The starting design is a 94-residue minibinder, modelled against a Streptomyces 2-dehydropantoate 2-reductase N-terminal domain-containing protein, possibly just one domain of it.

Target: MTVARMPKPRFAVLGAGSIGCHLGGHLVAAGHDVTLIGRSATMDVLRERGLTLSSSVRPPVHLAPDRLTPATGPEAAADADYVLVTVKSAATGAAARDLAAHLAPGVVVVSFQNGLHNPATLRAALPGHTVLAGILHFYVVLYVKVS

Starting binder: MKISDISEEDKLITITLIDLDTGDRFTMVIYEDGDDSGVAIEPDKEDSEFDLEDKMHLQKALFGDGEEELDEIEDPEVRKRLKKLYRKVKKELD

This is the structural model for those sequences.
């Protein structure tokens, strides 16, 4: 019998645009289960062409479509250990309501949104969850091409 | 894996996480070291440099009162370091 390692944390990315695909893509490349939740047009491109991760300091990495788990509804976040919220500021209220309706107990929510009030909106909607503000370091050069 | 064990060239994405209730800060690193890849999340060792009151000032600055909230911090070296962190966060929030 093979002794199983503890499973890696599972992630959902809510609002998988440019920043969300960059974060989620690198988590996939690092061997994590990731659900990318976004608009149907973007998810269809991911299903057809996959995702190319580029940076100014590292060779490109291409993730074939079968490495990706695209979804369009917030219920797809239900099994995650961490939810990364990367929606635009205008969509924060809707995102907060969607997570409040679907999020299992114990899930940690990380907001990567612009604006000083957006993480507070998520916190107010999710009083029973840990809500973190996530800030990307300036050493990370983000280029995402949805192939 | 501890973040101190990860060489800088293997750190793909580094993220500062801030608990919205406590002001506590964590570092999250997505790393790739050959076949040993994953995510490491640790409390910042520098959390011992900032007491709870100072962290709450940073939280108030970030979520409402702006950088001027940090002028309430008594220790000038702590104030300078937290203003630097505030500006770094604001720059990335664009």
């Amino acid at each position: 019998m093979t002794v199983a390692r503890m499973p890696k944390p599972r992630f959902a990315v809510l609002g998988a645009g440019s920043i969300g695909c960059h974060l989620g893509g690198h988590l996939v490349a690092a061997g994590h289960d990731v659900t990318l939740i976004g608009r149907s047009a973007t998810m269809d491109v991911l299903r057809e062409r996959g995702l190319t991760l580029s940076s100014s300091v590292r060779p490109p990495v291409h993730l074939a479509p079968d490495r990706l788990t695209p979804a369009t509804g917030p219920e797809a976040a239900a099994d995650a250990d961490y939810v990364l919220v990367t929606v635009k500021s205008a969509a924060t209220g809707a995102a907060a309501r969607d997570l409040a309706a679907h999020l299992a107990p114990g899930v940690v929510v990380v907001s990567f949104q612009n604006g000083l009030h957006n993480p507070a909106t998520l916190r107010a909607a999710l009083p029973g969850h840990t809500v973190l503000a996530g800030i990307l370091h300036f050493y990370v050069v983000l280029y995402v091409k949805v192939s | 894996m501890k973040i101190s064990d990860i060489s800088e060239e293997d750190k793909l994405i580094t993220i500062t996480l801030i608990d919205l209730d406590t002001g506590d800060r964590f570092t999250m690193v997505i790393y790739e070291d050959g076949d040993d890849s994953g995510v490491a999340i640790e409390p910042d060792k520098e959390d011992s440099e900032f007491d709870l009151e100072d962290k709450m000032h940073l939280q108030k600055a970030l979520f409402g009162d702006g950088e001027e909230e940090l002028d309430e911090i008594e220790d000038p070296e702590v104030r300078k370091r937290l203003k630097k962190l505030y500006r770094k966060v604001k720059k990335e929030l664009d």

The binder's first strand pairs with a target strand, with backbone hydrogen bonds from binder T14, T16 and I18 to target H137, I135 and A133. Binder I13, I15 and L17 rest on a mostly hydrophobic surface that includes target L23, V110, F112 and L136, and binder D21 forms a salt bridge with target R123. All structures and binding changes here are computed, not measured.

The first design carries L12F, on the first strand, where leucine lies against target H26 and R58. Predicted binding after L12F is stronger. Phenylalanine keeps both partners, and its flat ring plausibly suits the histidine and arginine side chains better. Binder E32 also gains a hydrogen bond to target H26. This becomes the working design.

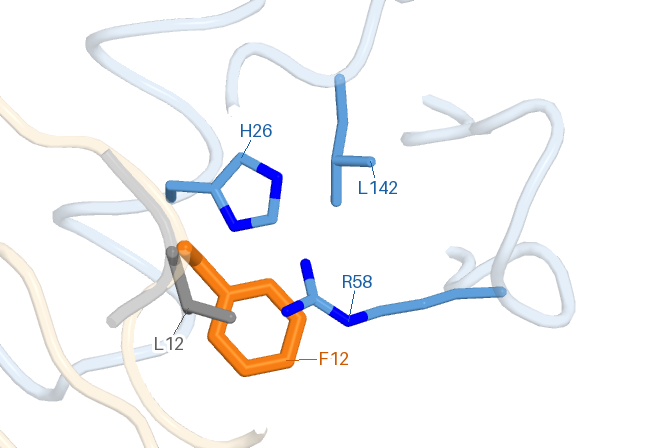
L12F beside target H26 and R58, with the old side chain gray, the new one orange and target residues blue. In every panel, a dashed line is a polar contact in that particular model; the discussion ignores those that don't recur across predictions.

T14S changes a threonine that pairs with the backbone of target H137 and touches both that residue and V140. With T14S in place, predicted binding stays about level. Serine keeps the H137 interactions but not the V140 contact, so the methyl group seems to matter little in this background. T14 stays.

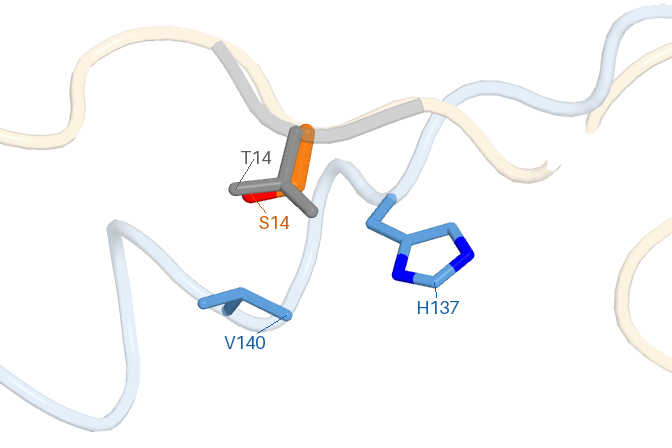
T14S with target H137 and V140.

K55N is in the binder's first helix, where lysine leans on target I135. The mutant is predicted to have enhanced binding. Asparagine hydrogen-bonds to the backbone of target F138 and packs against that residue, while binder F50 reaches target H137 and binder L62 bonds to target K88. A short amide probably fits this loop better than a long, charged chain. N55 joins the working design.

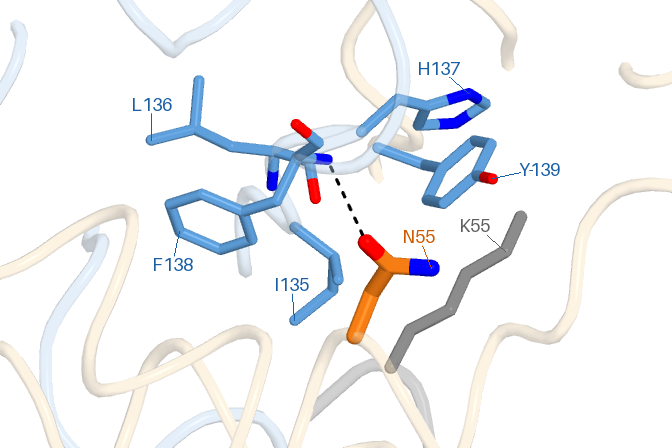
K55N beside target residues I135 through Y139.

T14S now returns with N55 present, the threonine still pairing with and touching target H137. Binding is computed to be weaker. Serine holds those same contacts, but binder F50 loses target H137 and N55 stops packing on target F138. Threonine may help support the arrangement that came with N55, so it is retained.

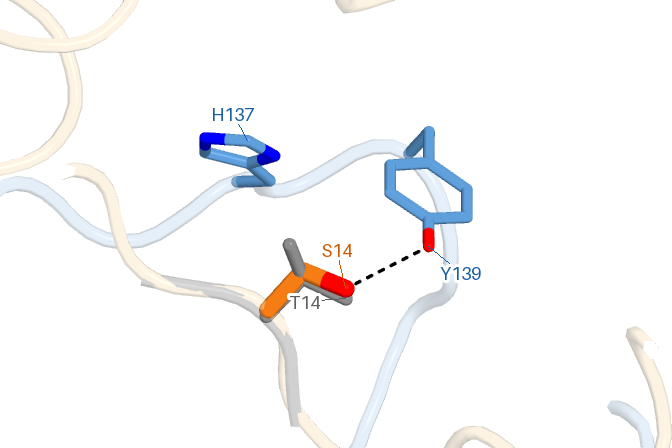
T14S with target H137 and Y139.

I18F alters the far end of the paired strand, where isoleucine shares a backbone hydrogen bond with target A133. With I18F in place, predicted binding falls sharply. That bond survives, but the ring finds no new packing, and binder Q59 and L62 lose contacts with target F138 and K88. The extra bulk may disturb how the first helix sits. I18 stays.

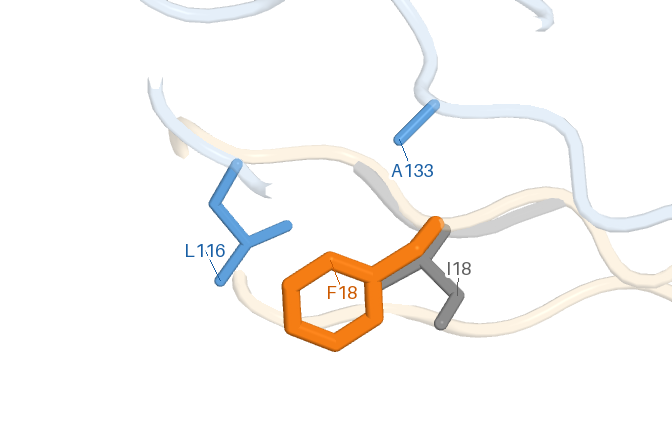
I18F near target L116 and A133.

I30K replaces a second-strand isoleucine that sits against target H26 and L27. Modelled binding is greatly diminished. The variant has no reliable placement on the target, so its contacts cannot be read. The likely problem is a charge forced into a hydrophobic contact, and the substitution is dropped.

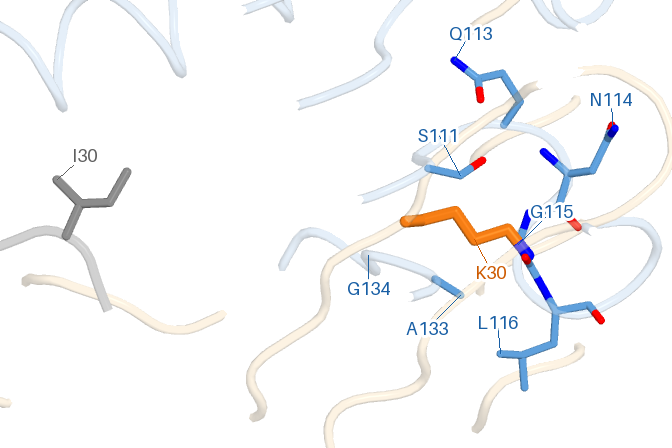
I30K, with the variant laid onto the earlier design's pose, near target residues including Q113, N114 and L116.

K2S is near the binder's N-terminus, where lysine makes no consistent contact with the target. Predicted binding after K2S is essentially the same. Serine makes no steady contact either, as fits a position outside the interface. The working design keeps K2.

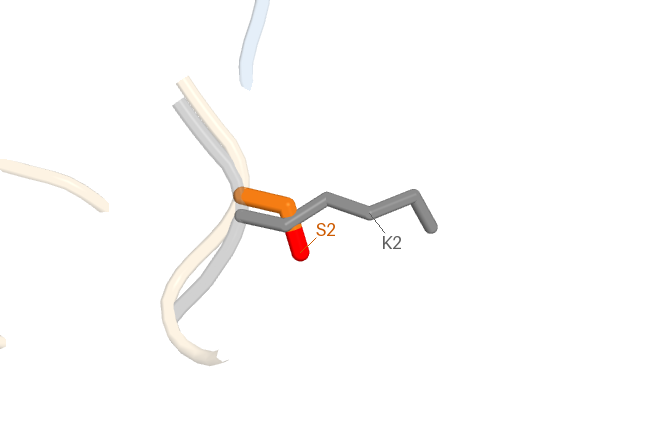
K2S, with no target residue close enough to draw.

Next is D10N/T14S/H57Q/E92Y. Binder D10 and H57 have no steady partners, T14 pairs with target H137, and E92, in the third helix, touches target Y143. With all four in place, predicted binding rises. Y92 now lies against target S55 and S56, S14 keeps the H137 interactions, and N10 and Q57 remain unengaged. The new tyrosine contact or the removal of two negative charges could help, but no single substitution can be credited. All four enter the working design, even though T14S alone was unfavorable in this background.

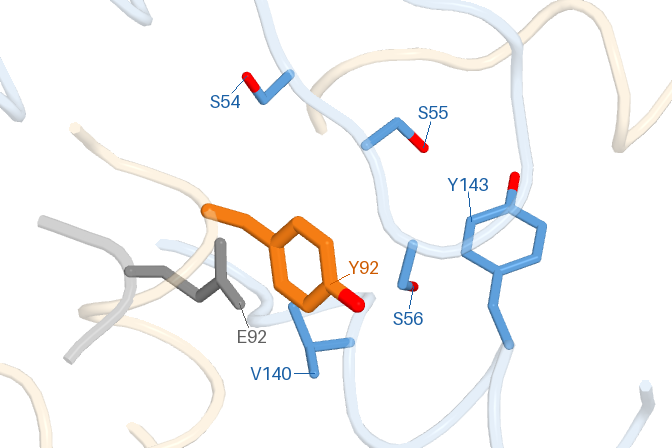
E92Y with target S54, S55, S56 and Y143.

S14H/N55R/L58W/L93F enlarges four interface residues. Binder S14 and N55 contact target H137, N55 and L58 contact target F138, and L93 rests on target I19 and H22. The mutant's predicted binding is much diminished. The pose shifts: R55 and W58 have no stable partners, F93 moves to target Y82, and only H14 keeps its position's contacts. Crowding around the H137/F138 loop is a reasonable guess, though the four effects cannot be separated. None is kept.

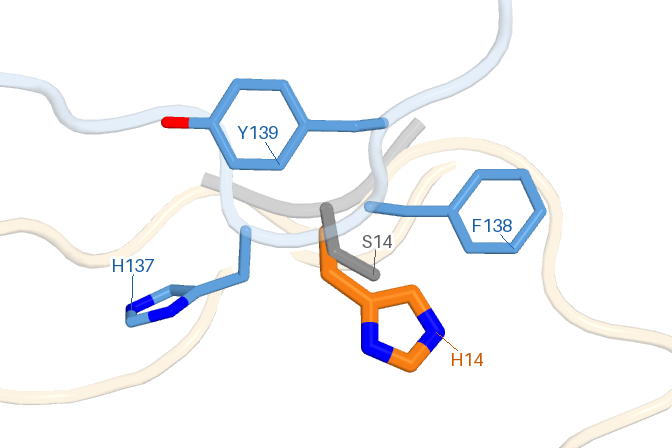
S14H beside target H137, F138 and Y139.

F63L changes a first-helix phenylalanine that touches target I19, T86 and F112 and hydrogen-bonds through its backbone to target S89. Binding after F63L is expected to be about the same. Leucine loses T86 but keeps I19, F112 and the backbone-to-backbone bond, so a smaller hydrophobic side chain appears sufficient. F63 remains in the working design.

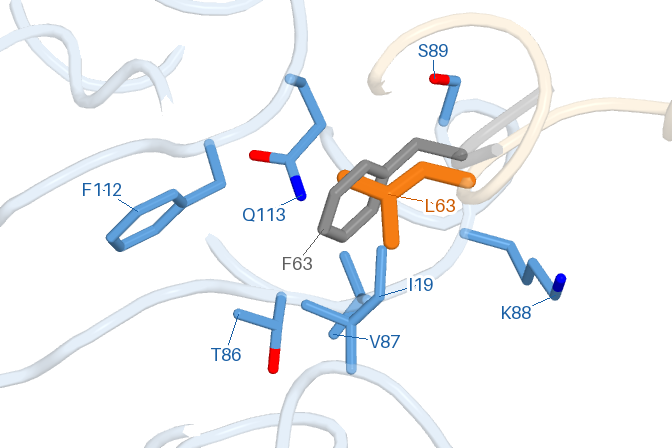
F63L among target I19, T86, S89 and F112.

V89P is in the binder's third helix, where valine touches target F138. With V89P in place, computed binding falls. Proline makes no steady target contact, and binder N55 also stops packing on F138. Proline lacks the backbone NH that a helix uses, so local distortion may add to the lost packing. V89 stays.

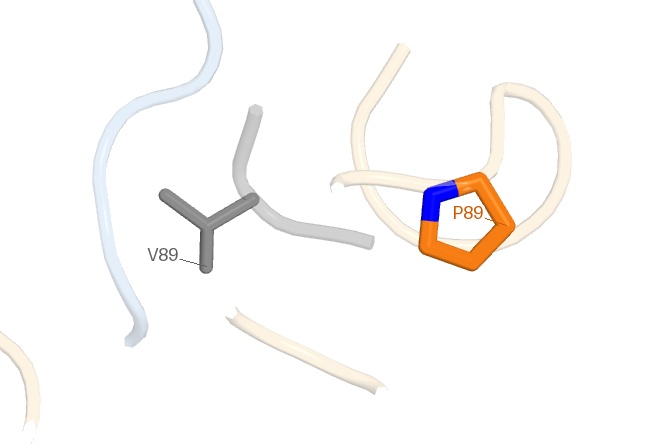
V89P, with the old binder laid onto the new pose and no target residue close enough to draw.

E8R reverses the charge of a loop glutamate that only grazes target R58. Predicted binding is diminished. Arginine finds no steady partner, and the contacts explain little, although losing a loose attraction to R58 is one possibility. E8 is retained.

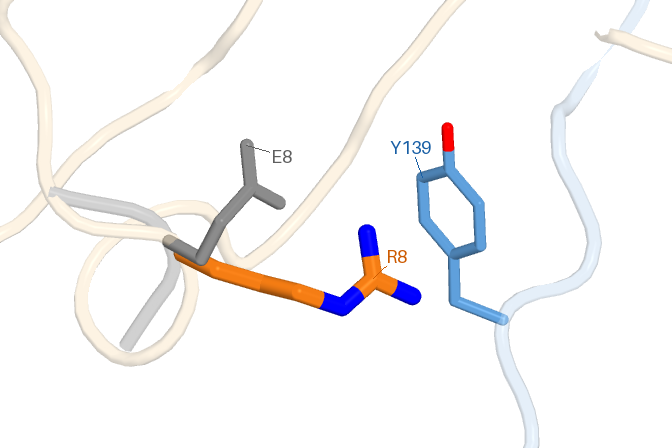
E8R with target Y139.

N10D/S14T/N55K/Y92E restores four starting residues. Binder N10 has no steady partner, S14 and N55 engage target H137, N55 also bonds to target F138, and Y92 touches target S55 and S56. Predicted binding after these reversions is far weaker. K55 only brushes the target, E92 turns to target V141 and Y143, and binder L62 loses target I19 and K88. D10 and T14 behave like the residues they replace. The drop fits the earlier gain from K55N alone, but the other reversions may share in it. The working design is unchanged.

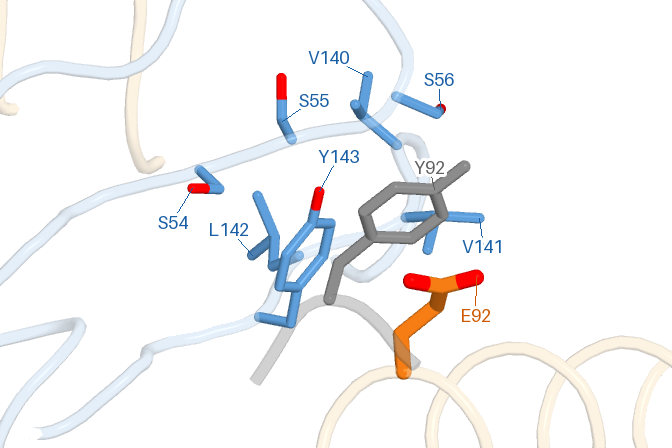
Y92E near target S55, S56, V141 and Y143.

Y92T shrinks the side chain lying against target S55 and S56. With Y92T in place, predicted binding holds roughly level. Threonine touches target S54 and S55 instead, suggesting that this polar patch does not need an aromatic ring. Y92 stays.

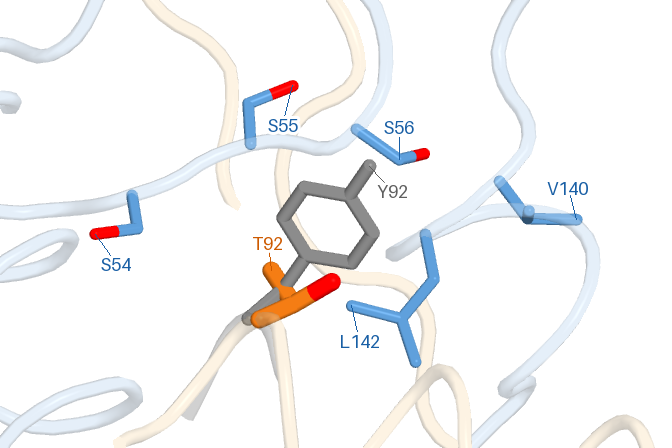
Y92T beside target S54, S55 and S56.

In D19M/I30L/Q59D/L93I, the original binder D19 touches target L132, I30 touches target H26 and L27, and L93 touches target I19 and H22. Binder Q59 hydrogen-bonds to the backbone of target F112, G134 and L136. The mutant is predicted to have severely diminished binding, and no dependable pose emerges. Q59D is a suspect, because aspartate is shorter, charged and unable to donate hydrogen bonds as an amide does. It is not tested alone, however, and the whole set is dropped.

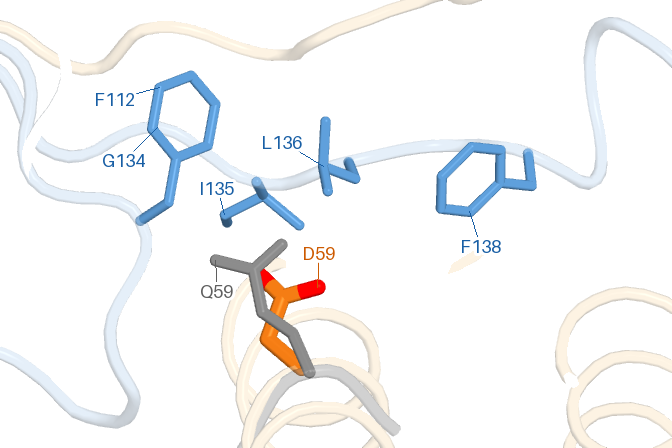
Q59D with target F112, G134, L136 and F138.

The best design overall is therefore D10N/L12F/T14S/K55N/H57Q/E92Y. It has a confidently modelled interface and is predicted to bind far better than the start.

Final binder: MKISDISEENKFISITLIDLDTGDRFTMVIYEDGDDSGVAIEPDKEDSEFDLEDNMQLQKALFGDGEEELDEIEDPEVRKRLKKLYRKVKKYLD

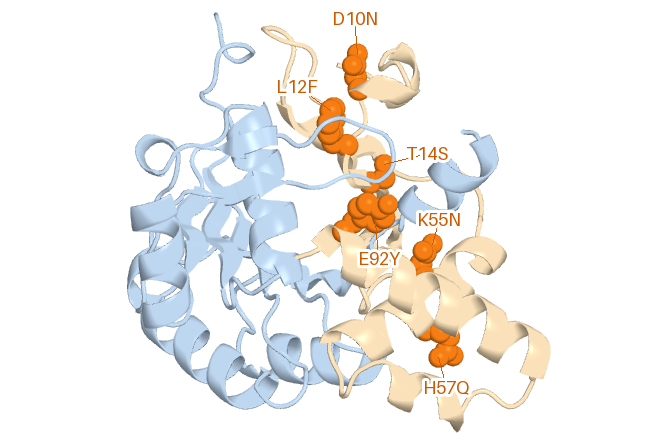
The final complex, with the target pale blue, the binder pale orange and side chains that differ from the start as orange spheres.

For this target, the predictions favor a binder strand paired with target A133 to H137, with hydrophobic side chains at binder 13, 15 and 17 and an aromatic ring at binder 12 against target H26 and R58. Around target F138, they favor asparagine at binder 55, supported by binder L58, V89 and the backbone-binding amide of Q59. Binder I18 and I30 are best left as they are. There is some latitude at binder 63 (phenylalanine or leucine) and 92 (tyrosine or threonine), while the choice of serine or threonine at 14 depends on the rest of the sequence.

The predictions argue against lysine at binder 30 or 55, phenylalanine at 18, proline at 89, arginine at 8, and enlarging several interface side chains at once.